# A minibinder for a Bacteroidota lipocalin-like domain-containing protein

The target is a lipocalin-like domain-containing protein from Bacteroidota.

Target sequence: MLTVVAFTTMSCSEDDNNNNNNAAANLLAEELRNTAASGTWRVALYEDDGQNETSDYNGYAFTFAADGMLTATNGTNTVTGTWSVSVDSSSSNSSDDDGSDDSDDVDFNIFFASPPDFEELSDDWDIVSRTDTRIELIDISGGDGSIDYLTFVKN

Starting binder sequence: SKKRKKEELDKKFFKVLQKYVSKGIVLSEEQKRKIYSQFPDAGEQYFYKFKKMYRRLMRRKKKKLKAKQ

Predicted structure:
Amino acid sequence: MLTVVAFTTMSCSEDDNNNNNNAAANLLAEELRNTAASGTWRVALYEDDGQNETSDYNGYAFTFAADGMLTATNGTNTVTGTWSVSVDSSSSNSSDDDGSDDSDDVDFNIFFASPPDFEELSDDWDIVSRTDTRIELIDISGGDGSIDYLTFVKN
Amino acid sequence: SKKRKKEELDKKFFKVLQKYVSKGIVLSEEQKRKIYSQFPDAGEQYFYKFKKMYRRLMRRKKKKLKAKQ
């Protein structure tokens, strides 16, 4: 029986343009990718500028596939998009802030082209917090002052 | 920084969209894309934020009009 240990090449799983000047953010991003890619998730909160729209996603299970495919299905409808976790290397000089700058460098990116309720989830979300079973995201608009919240809870 | 660039882009989106929203002008998808082309550095990922901001501003305007009645 030939056991192919392909995981020794996983060192290339990071983006080719990844840089190492923000090692803590890179570690957080990898942990978040692994957490999100495990199991399925439901929307526990979606708030668009004070409007709670969570119920629009009732019954949908979200799968964040390791290849970047994002699938949401309620058993009748299936919506497909993409996701990624990225690190903003331009903010690596954040030593003049509090010790929480690492999470500010990491985006949880979601994209759906359609339908409108799923297109609305498309954003480069900032991370508020995460556990093995909960991912809390925020987007603060500098233009109209809106604050959006999006929380996934593992099923 | 990424936060500063996002904030500046959001402010540009707000400024251009508010011109239309203040007049109650309803924009088609094609018209939104035409206006968005004025921001070539923003990339495709921000077009959906631009559209989301437009919807929020129109919603706020409708609420203001109803509150005056």
């Amino acid at each position: 029986m030939l056991t192919v240990v392909a995981f020794t090449t996983m060192s290339c799983s990071e983006d080719d343009n990844n840089n190492n000047n923000n090692a803590a953010a890179n570690l957080l991003a990898e942990e978040l990718r692994n957490t999100a890619a495990s199991g399925t998730w439901r929307v526990a909160l979606y708030e668009d500028d004070g409007q709670n729209e969570t119920s629009d996603y009732n019954g949908y299970a979200f799968t964040f596939a390791a290849d970047g495919m994002l699938t949401a299905t309620n058993g009748t409808n299936t919506v497909t998009g993409t996701w990624s976790v990225s690190v903003d290397s331009s903010s690596s000089n954040s030593s003049d802030d509090d010790g929480s700058d690492d999470s500010d460098d990491v985006d949880f990116n979601i994209f759906f082209a359609s339908p409108p309720d799923f297109e609305e989830l498309s954003d480069d979300w900032d991370i508020v917090s995460r556990t093995d079973t909960r991912i809390e995201l925020i987007d603060i608009s500098g233009g109209d002052g809106s604050i959006d919240y999006l929380t996934f809870v593992k099923n | 920084s990424k936060k500063r660039k996002k904030e500046e882009l959001d402010k540009k989106f707000f400024k251009v969209l508010q011109k239309y929203v203040s007049k109650g002008i309803v924009l088609s998808e094609e018209q939104k894309r035409k206006i968005y082309s004025q921001f070539p550095d923003a990339g495709e990922q921000y077009f959906y934020k631009f559209k989301k901001m437009y919807r929020r501003l129109m919603r706020r305007k409708k609420k203001k009009l109803k509150a005056k009645q």

Every structure and effect on binding described here comes from comparing computed interfaces, and none is measured.

## Binder helices 1 and 3

The first mutant combines p.Asp10Glu, p.Lys49Leu and p.Leu57Ile. Binder Asp10 hydrogen-bonds to the backbone of target Gly142, Lys49 forms salt bridges with target Asp123, Asp124 and Asp139, and Leu57 grazes target Asp144. The mutant is predicted to stick to the target worse than the starting design. Glu10 keeps the hydrogen bond, but Leu49 only brushes target Asp123 and Ile57 makes no lasting contact. Leaving the aspartate cluster without its lysine is the likeliest cost.

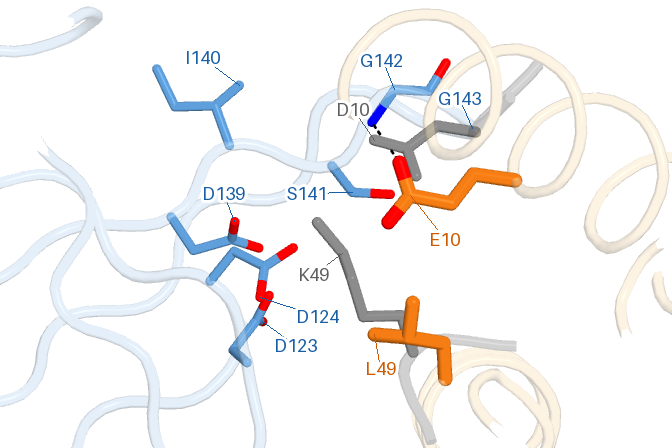
Binder p.Asp10Glu and p.Lys49Leu near target Gly142, Asp123 and Asp139, with old side chains gray, new ones orange and target residues blue. The close-ups each come from a single predicted structure, whose polar contacts are dashed; some don't hold up in repeat predictions, and the text doesn't count them.

Next come p.Lys52Val and p.Arg56Glu. Binder Lys52 pairs with target Asp123 and Asp148 and hydrogen-bonds to the Glu120 backbone. Binder Arg56 bridges target Asp48, Asp144 and Asp148 and hydrogen-bonds to Ser146. The predicted effect on binding is severely detrimental. No reliable complex emerges, probably because two positive charges vanish and a negative one now faces aspartates.

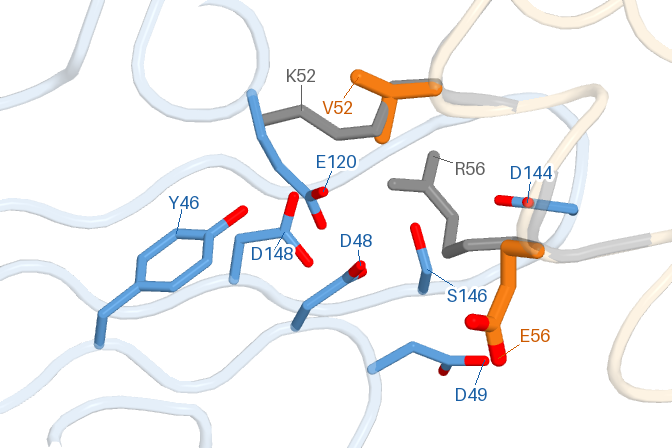
Binder p.Lys52Val and p.Arg56Glu, overlaid on the earlier pose, near target Asp48, Glu120 and Asp148.

The pair p.Lys2Met and p.Arg56Phe replaces that same arginine along with binder Lys2, which contacts target Asp88 and pairs with Asp107. It is predicted to leave a much poorer binder, with no dependable placement on the target. Phenylalanine offers bulk but no charge, which plausibly suits the acidic site poorly.

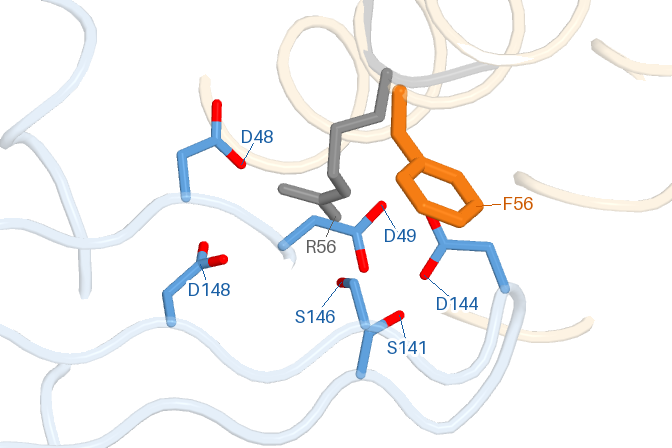
Binder p.Arg56Phe, overlaid on the earlier pose, near target Asp48, Asp144 and Asp148.

Another mutant carries p.Lys11Arg and p.Arg59Tyr. Binder Lys11 skims target Gly142 and Gly143, while Arg59 forms a salt bridge with target Asp48 and rests on Gln51. This binder should bind less avidly than the starting design. Arg11 stays peripheral, and Tyr59 hydrogen-bonds to target Gln51 as binder Lys63 loses that bond. Giving up the bridge to target Asp48 may explain the decline.

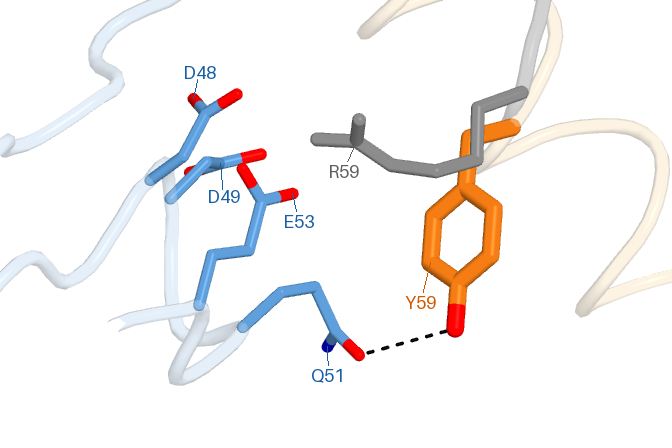
Binder p.Arg59Tyr beside target Asp48 and Gln51.

With p.Lys6Trp and p.Arg56Tyr, aromatic rings replace binder Lys6, which pairs with target Asp124 and Asp139, and Arg56 with its three aspartate partners. This form is predicted to grip far less tightly, and its position on the target is uncertain. Both rings can donate a hydrogen bond, but that seems no substitute for charge.

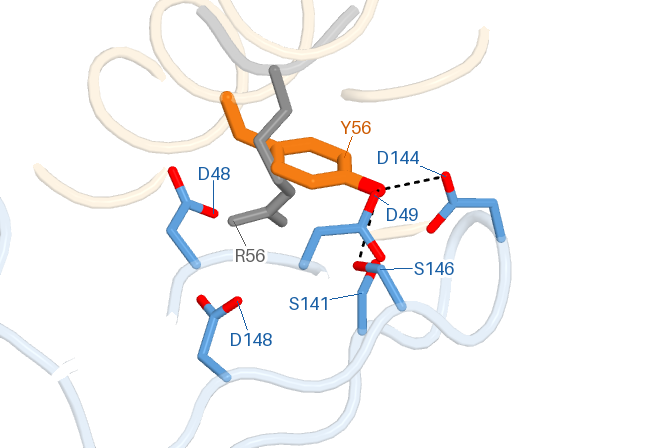
Binder p.Arg56Tyr near target Asp48, Asp144 and Asp148.

## The binder's N-terminus and position 48

In p.Lys2Ile with p.Met53Leu, the outgoing residues are binder Lys2, the partner of target Asp107, and Met53, which lies against target Asp144. In the model, this variant seems to bind much less strongly than the starting design. No convincing complex forms. The lost charge or the branched side chains could be responsible, but the two mutations cannot be separated.

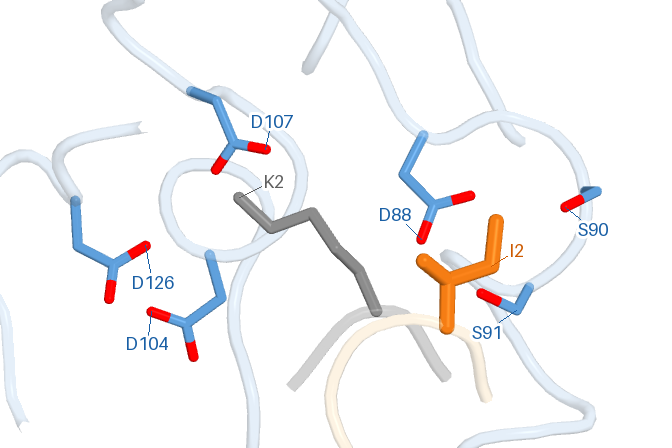
Binder p.Lys2Ile near target Asp88 and Asp107.

The mutation p.Asp10Glu returns, now with p.Tyr48Ala and p.Lys62Leu. Binder Asp10 contacts target Gly142, Tyr48 lies against target Phe111 and Ser122, and Lys62 has no regular partner. The binder bearing all three is predicted to stick better and becomes the best design so far. Glu10 keeps its backbone hydrogen bond despite nearing the like-charged target Asp139, Ala48 settles against target Glu119, and Leu62 stays free. A smaller residue at 48 may let helix 3 seat more comfortably, though no mutation is tested alone.

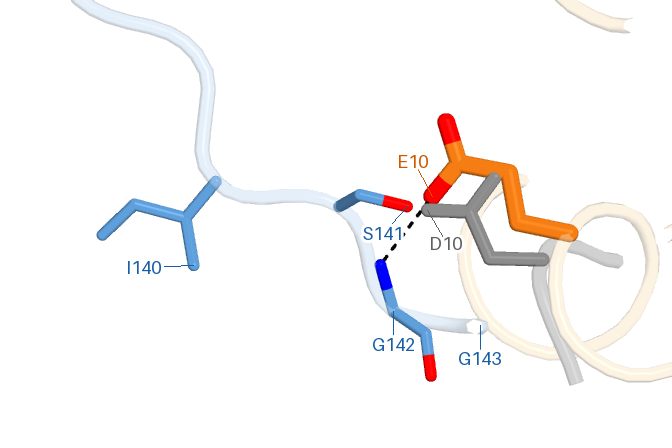
Binder p.Asp10Glu beside target Ser141, Gly142 and Gly143.

Onto this design go p.Ser1Pro, p.Glu7Gln and p.Glu44Asn. Binder Ser1 and Glu44 graze target Ser90 and Phe111, respectively, and Glu7 rests on target Gly142. The predicted effect is about neutral, so none is kept. Pro1 brushes target Asp88, Gln7 preserves the packing and Asn44 loses contact, while binder Lys2 gains a bridge to target Asp124. These light contacts appear to tolerate change.

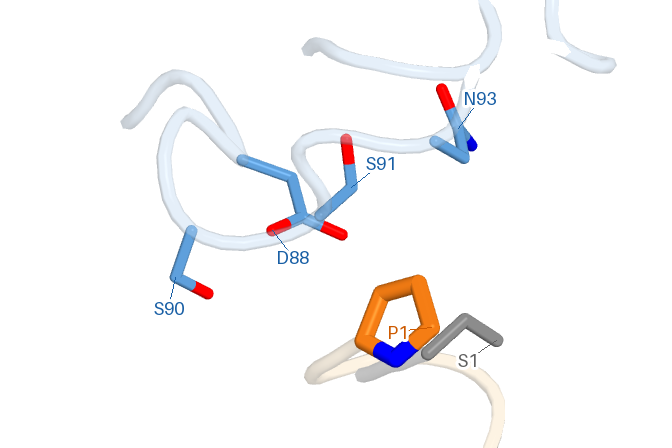
Binder p.Ser1Pro near target Asp88 and Ser90.

The next mutant joins p.Lys11Leu, p.Ala48Gln and p.Arg59Asn. Binder Lys11 skims target Gly142 and Gly143, Ala48 meets target Glu119, and Arg59 bridges target Asp48 and Glu53. The prediction is a poorer binder than the best design so far. Leu11 remains marginal and Asn59 loses contact, while Gln48 adds packing on target Phe111 and Ser122 and a hydrogen bond to the Phe112 backbone. Those additions apparently fail to repay the lost salt bridges.

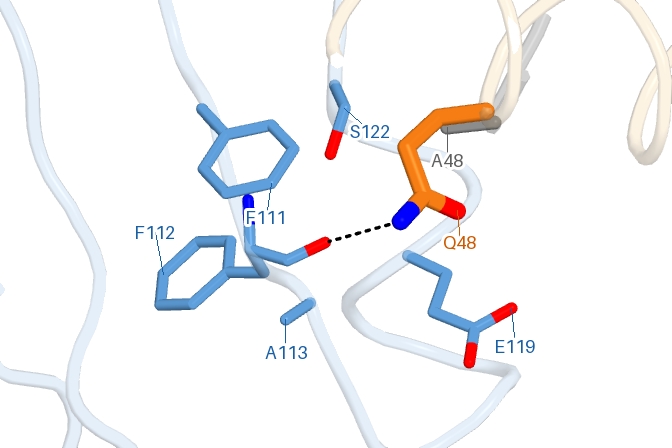
Binder p.Ala48Gln among target Phe111, Phe112, Glu119 and Ser122.

Of p.Lys2Arg, p.Lys19Gln and p.Gln31Glu, only the first alters an interface residue: binder Lys2 rests on target Asp88 and pairs with Asp107. This binder should bind more avidly than the best design so far, and all three mutations are carried forward. Arg2 keeps the same partners, and Gln19 and Glu31 stay clear of the target, so the contacts do not explain the gain.

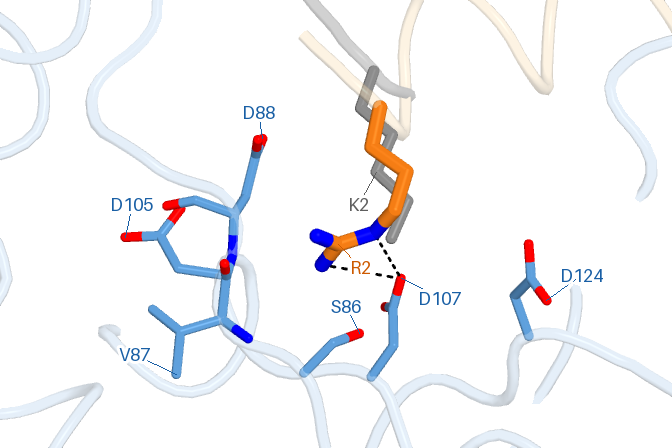
Binder p.Lys2Arg near target Asp88 and Asp107.

Now p.Ser1Glu, p.Lys11Ile and p.Ala48Thr arrive together. Binder Ser1 brushes target Asp88, Lys11 skims target Gly142 and Gly143, and Ala48 sits on target Glu119. This form is expected to grip far less tightly. Glu1 grazes target Ser90 and Ser91, the other two keep their neighbors, and binder Lys6 trades target Asp123 for Asp124. The contacts hardly account for so large a drop, though added negative charge near an acidic surface may contribute.

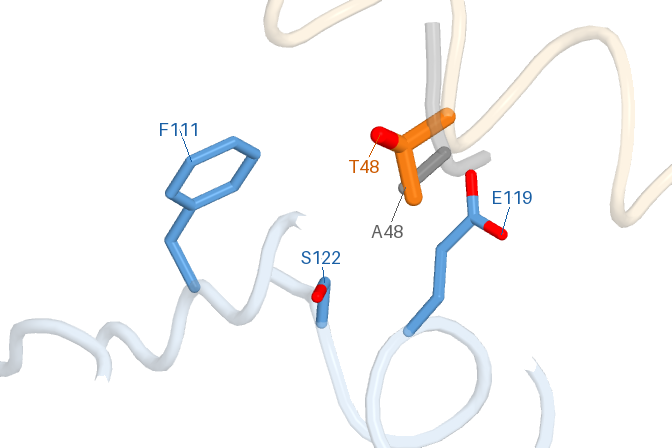
Binder p.Ala48Thr near target Phe111, Glu119 and Ser122.

## The target-facing side of helix 3

The mutations p.Phe14Asn, p.Met53Asn and p.Arg56Leu follow. Binder Phe14 covers target Gly143 and Asp144, Met53 grazes target Ser141 and Gly143, and Arg56 bridges target Asp48 and Asp148. The modelled variant seems to bind much less strongly than the best design so far. Like every earlier mutant lacking Arg56, it finds no reliable docking position, which points to the arginine, although lost hydrophobic packing may also matter.

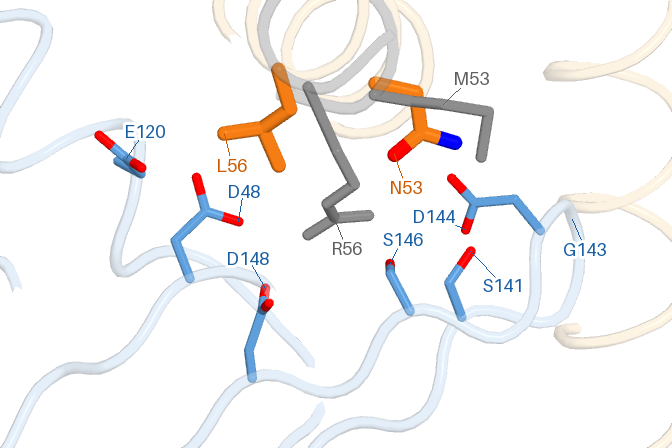
Binder p.Arg56Leu and p.Met53Asn near target Asp48, Gly143 and Asp148.

Toward either end of helix 3, p.Glu44Pro and p.Lys63Ala replace binder Glu44, which lies against target Phe111, and Lys63, which grazes target Gln51. The mutant is predicted to stick better and becomes the best design so far. Pro44 just brushes target Phe111 and Ala63 loses contact. Elsewhere, binder Arg55 takes over target Asp48 from Arg59, which moves to target Asp49. Binder Met53 regains target Asp144, while Lys52 releases target Asp123. The benefit may be indirect, since proline often suits the start of a helix.

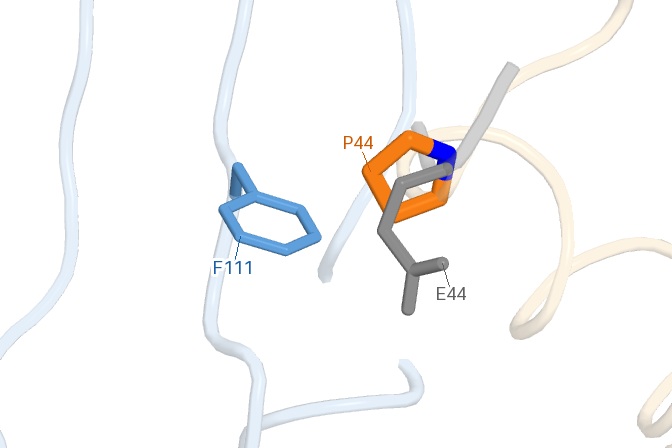
Binder p.Glu44Pro beside target Phe111.

Next are p.Arg2Asn and p.Arg59Asn. By now, binder Arg2 hydrogen-bonds to target Ser86, and Arg59 pairs with target Asp49 and rests on Gln51. The computed effect is roughly neutral, and neither is adopted. Asn2 makes a backbone hydrogen bond with target Asp88, Asn59 loses contact, and binder Arg56 drops its bridge to target Asp144. Arg59 may be more dispensable now that Arg55 attends to target Asp48.

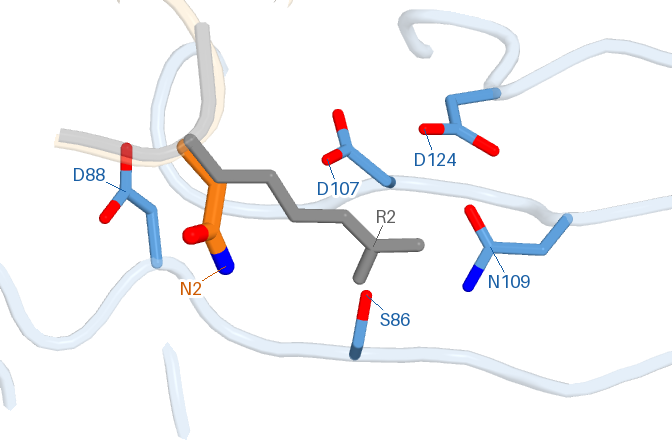
Binder p.Arg2Asn near target Ser86 and Asp88.

Another mutant combines p.Glu10Asp, p.Lys49Leu and p.Arg60Ile. Binder Glu10 lies along target Ser141 and Gly142, Lys49 bridges target Asp123 and Asp139, and Arg60 bridges target Asp49 and Asp144. The set is predicted to leave a far poorer binder, without a trustworthy pose. Stripping positive charge from two acidic patches at once is the probable cause.

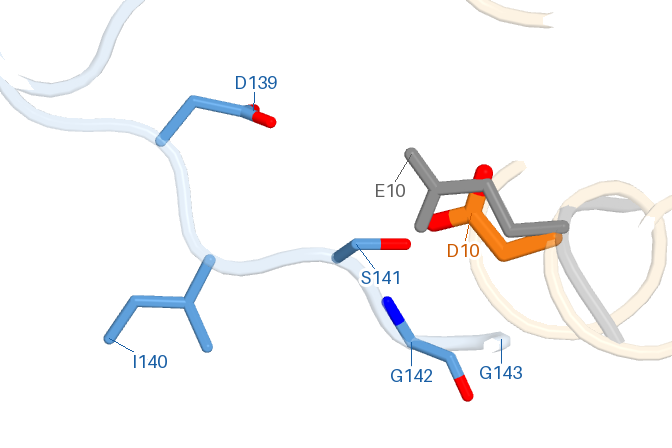
Binder p.Glu10Asp, overlaid on the earlier pose, near target Asp139, Ser141 and Gly142.

Then come p.Phe47Asp, p.Ala48Val and p.Lys52Ile. Binder Phe47 grazes target Glu119 and Ala48 packs against it, while Lys52 hydrogen-bonds to target Tyr46 and Glu120 and pairs with Asp148. This binder should bind far less avidly than the best design so far. It shifts on the target: Asp47 makes no contact, Val48 meets target Phe111, Ile52 meets target Glu119, and binder Tyr46 leaves target Asp124. Losing the lysine's polar network plausibly unseats the helix.

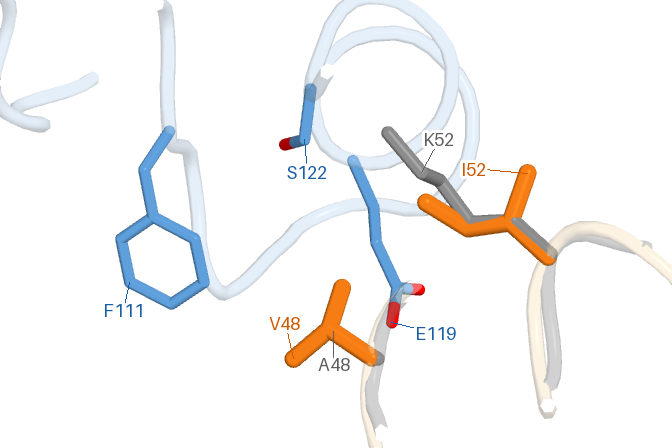
Binder p.Lys52Ile and p.Ala48Val near target Phe111 and Glu119, with the old binder overlaid on the new pose.

The trio p.Phe14Tyr, p.Ala48Tyr and p.Arg55Ser alters binder Phe14 on target Gly143 and Asp144, Ala48 on target Glu119, and Arg55, which bridges target Asp48 and Glu120. This form is predicted to grip much less tightly. Tyr14 keeps its packing, Tyr48 reaches target Phe111, Ser122 and Asp123, and Ser55 touches nothing steadily. Binder Arg59 returns to target Asp48, but Lys49 loses target Asp139. Both the restored bulk and the missing arginine could hurt.

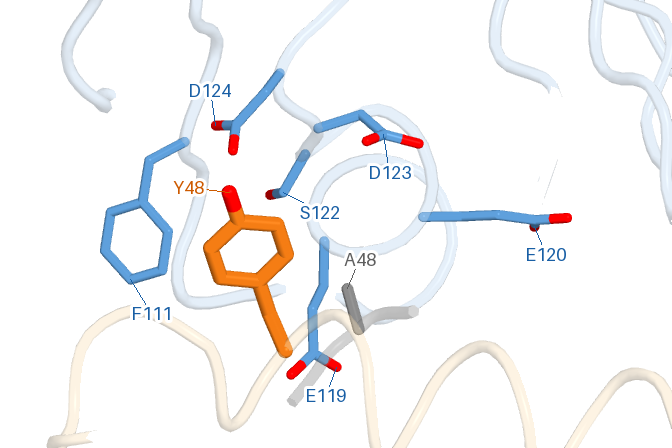
Binder p.Ala48Tyr near target Phe111, Ser122 and Asp123.

## The first turns of helix 1

The pair p.Arg2Tyr and p.Lys6Arg replaces binder Arg2, bonded to target Ser86, and Lys6, which bridges target Asp123 and Asp139. In the prediction, the variant seems to bind far less strongly than the best design so far. Tyr2 rests on target Asp88, and Arg6 pairs with target Asp107, Asp124 and Asp126 instead. Which aspartates are engaged may matter more than how many, though the tyrosine could share responsibility.

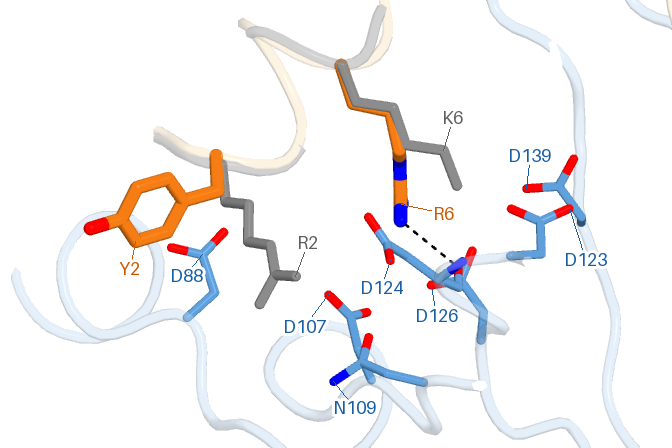
Binder p.Lys6Arg and p.Arg2Tyr near target Asp88, Asp107, Asp124 and Asp126.

With p.Arg2Lys, p.Arg4Tyr and p.Glu10Asn, the outgoing residues are binder Arg2 on target Ser86, the unengaged Arg4, and Glu10, bonded to the backbone of target Gly142. The mutant is predicted to stick much worse than the best design so far. The binder shifts, Lys2 contacts target Asp88, Tyr4 stays free and Asn10 only skims the loop. Binder Lys3 and Lys6 lose bridges to target Asp126 and Asp123, respectively. Losing the backbone hydrogen bond may loosen helix 1.

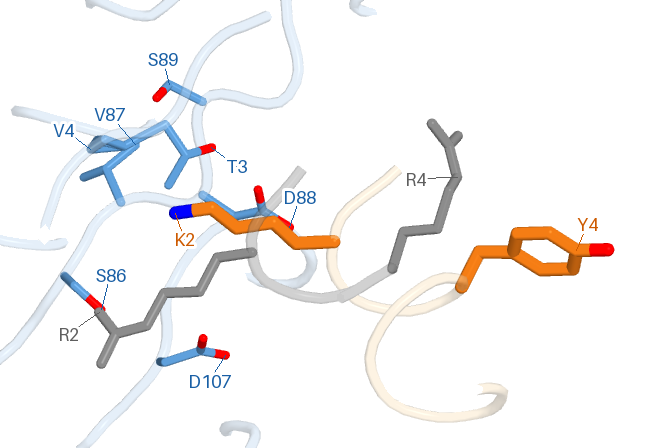
Binder p.Arg2Lys and p.Arg4Tyr near target Ser86, Asp88 and Asp107.

## The interface as a whole

The best design overall carries p.Lys2Arg, p.Asp10Glu, p.Lys19Gln, p.Gln31Glu, p.Glu44Pro, p.Tyr48Ala, p.Lys62Leu and p.Lys63Ala. It is predicted to bind far better than the starting design, with a confidently modelled interface.

Final binder sequence: SRKRKKEELEKKFFKVLQQYVSKGIVLSEEEKRKIYSQFPDAGPQYFAKFKKMYRRLMRRKLAKLKAKQ

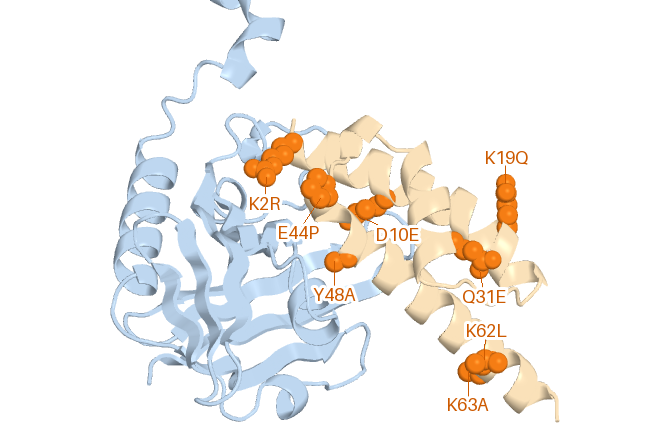
The final complex, with the target pale blue, the binder pale orange and side chains that differ from the start as orange spheres.

The predictions favor long, positively charged side chains aimed at particular acidic patches, although no mutation is tested alone. Binder Arg56 faces target Asp48, Asp144 and Asp148, supported by Lys52, Arg55 and Arg60. Binder Lys6 and Lys49 share target Asp123 and Asp139, while Lys3 and Lys51 pair with target Asp126 and Glu119, respectively.

Around these charges, the favored binder has Glu10 bonded to the backbone of target Gly142, Phe14 and Met53 against target Asp144, Tyr46 bonded to target Asp124, and a small alanine at 48. Binder positions 7, 44, 62 and 63 appear more forgiving. The predictions argue against enlarging position 48, and above all against putting hydrophobic, aromatic or acidic residues in place of the central lysines and arginines.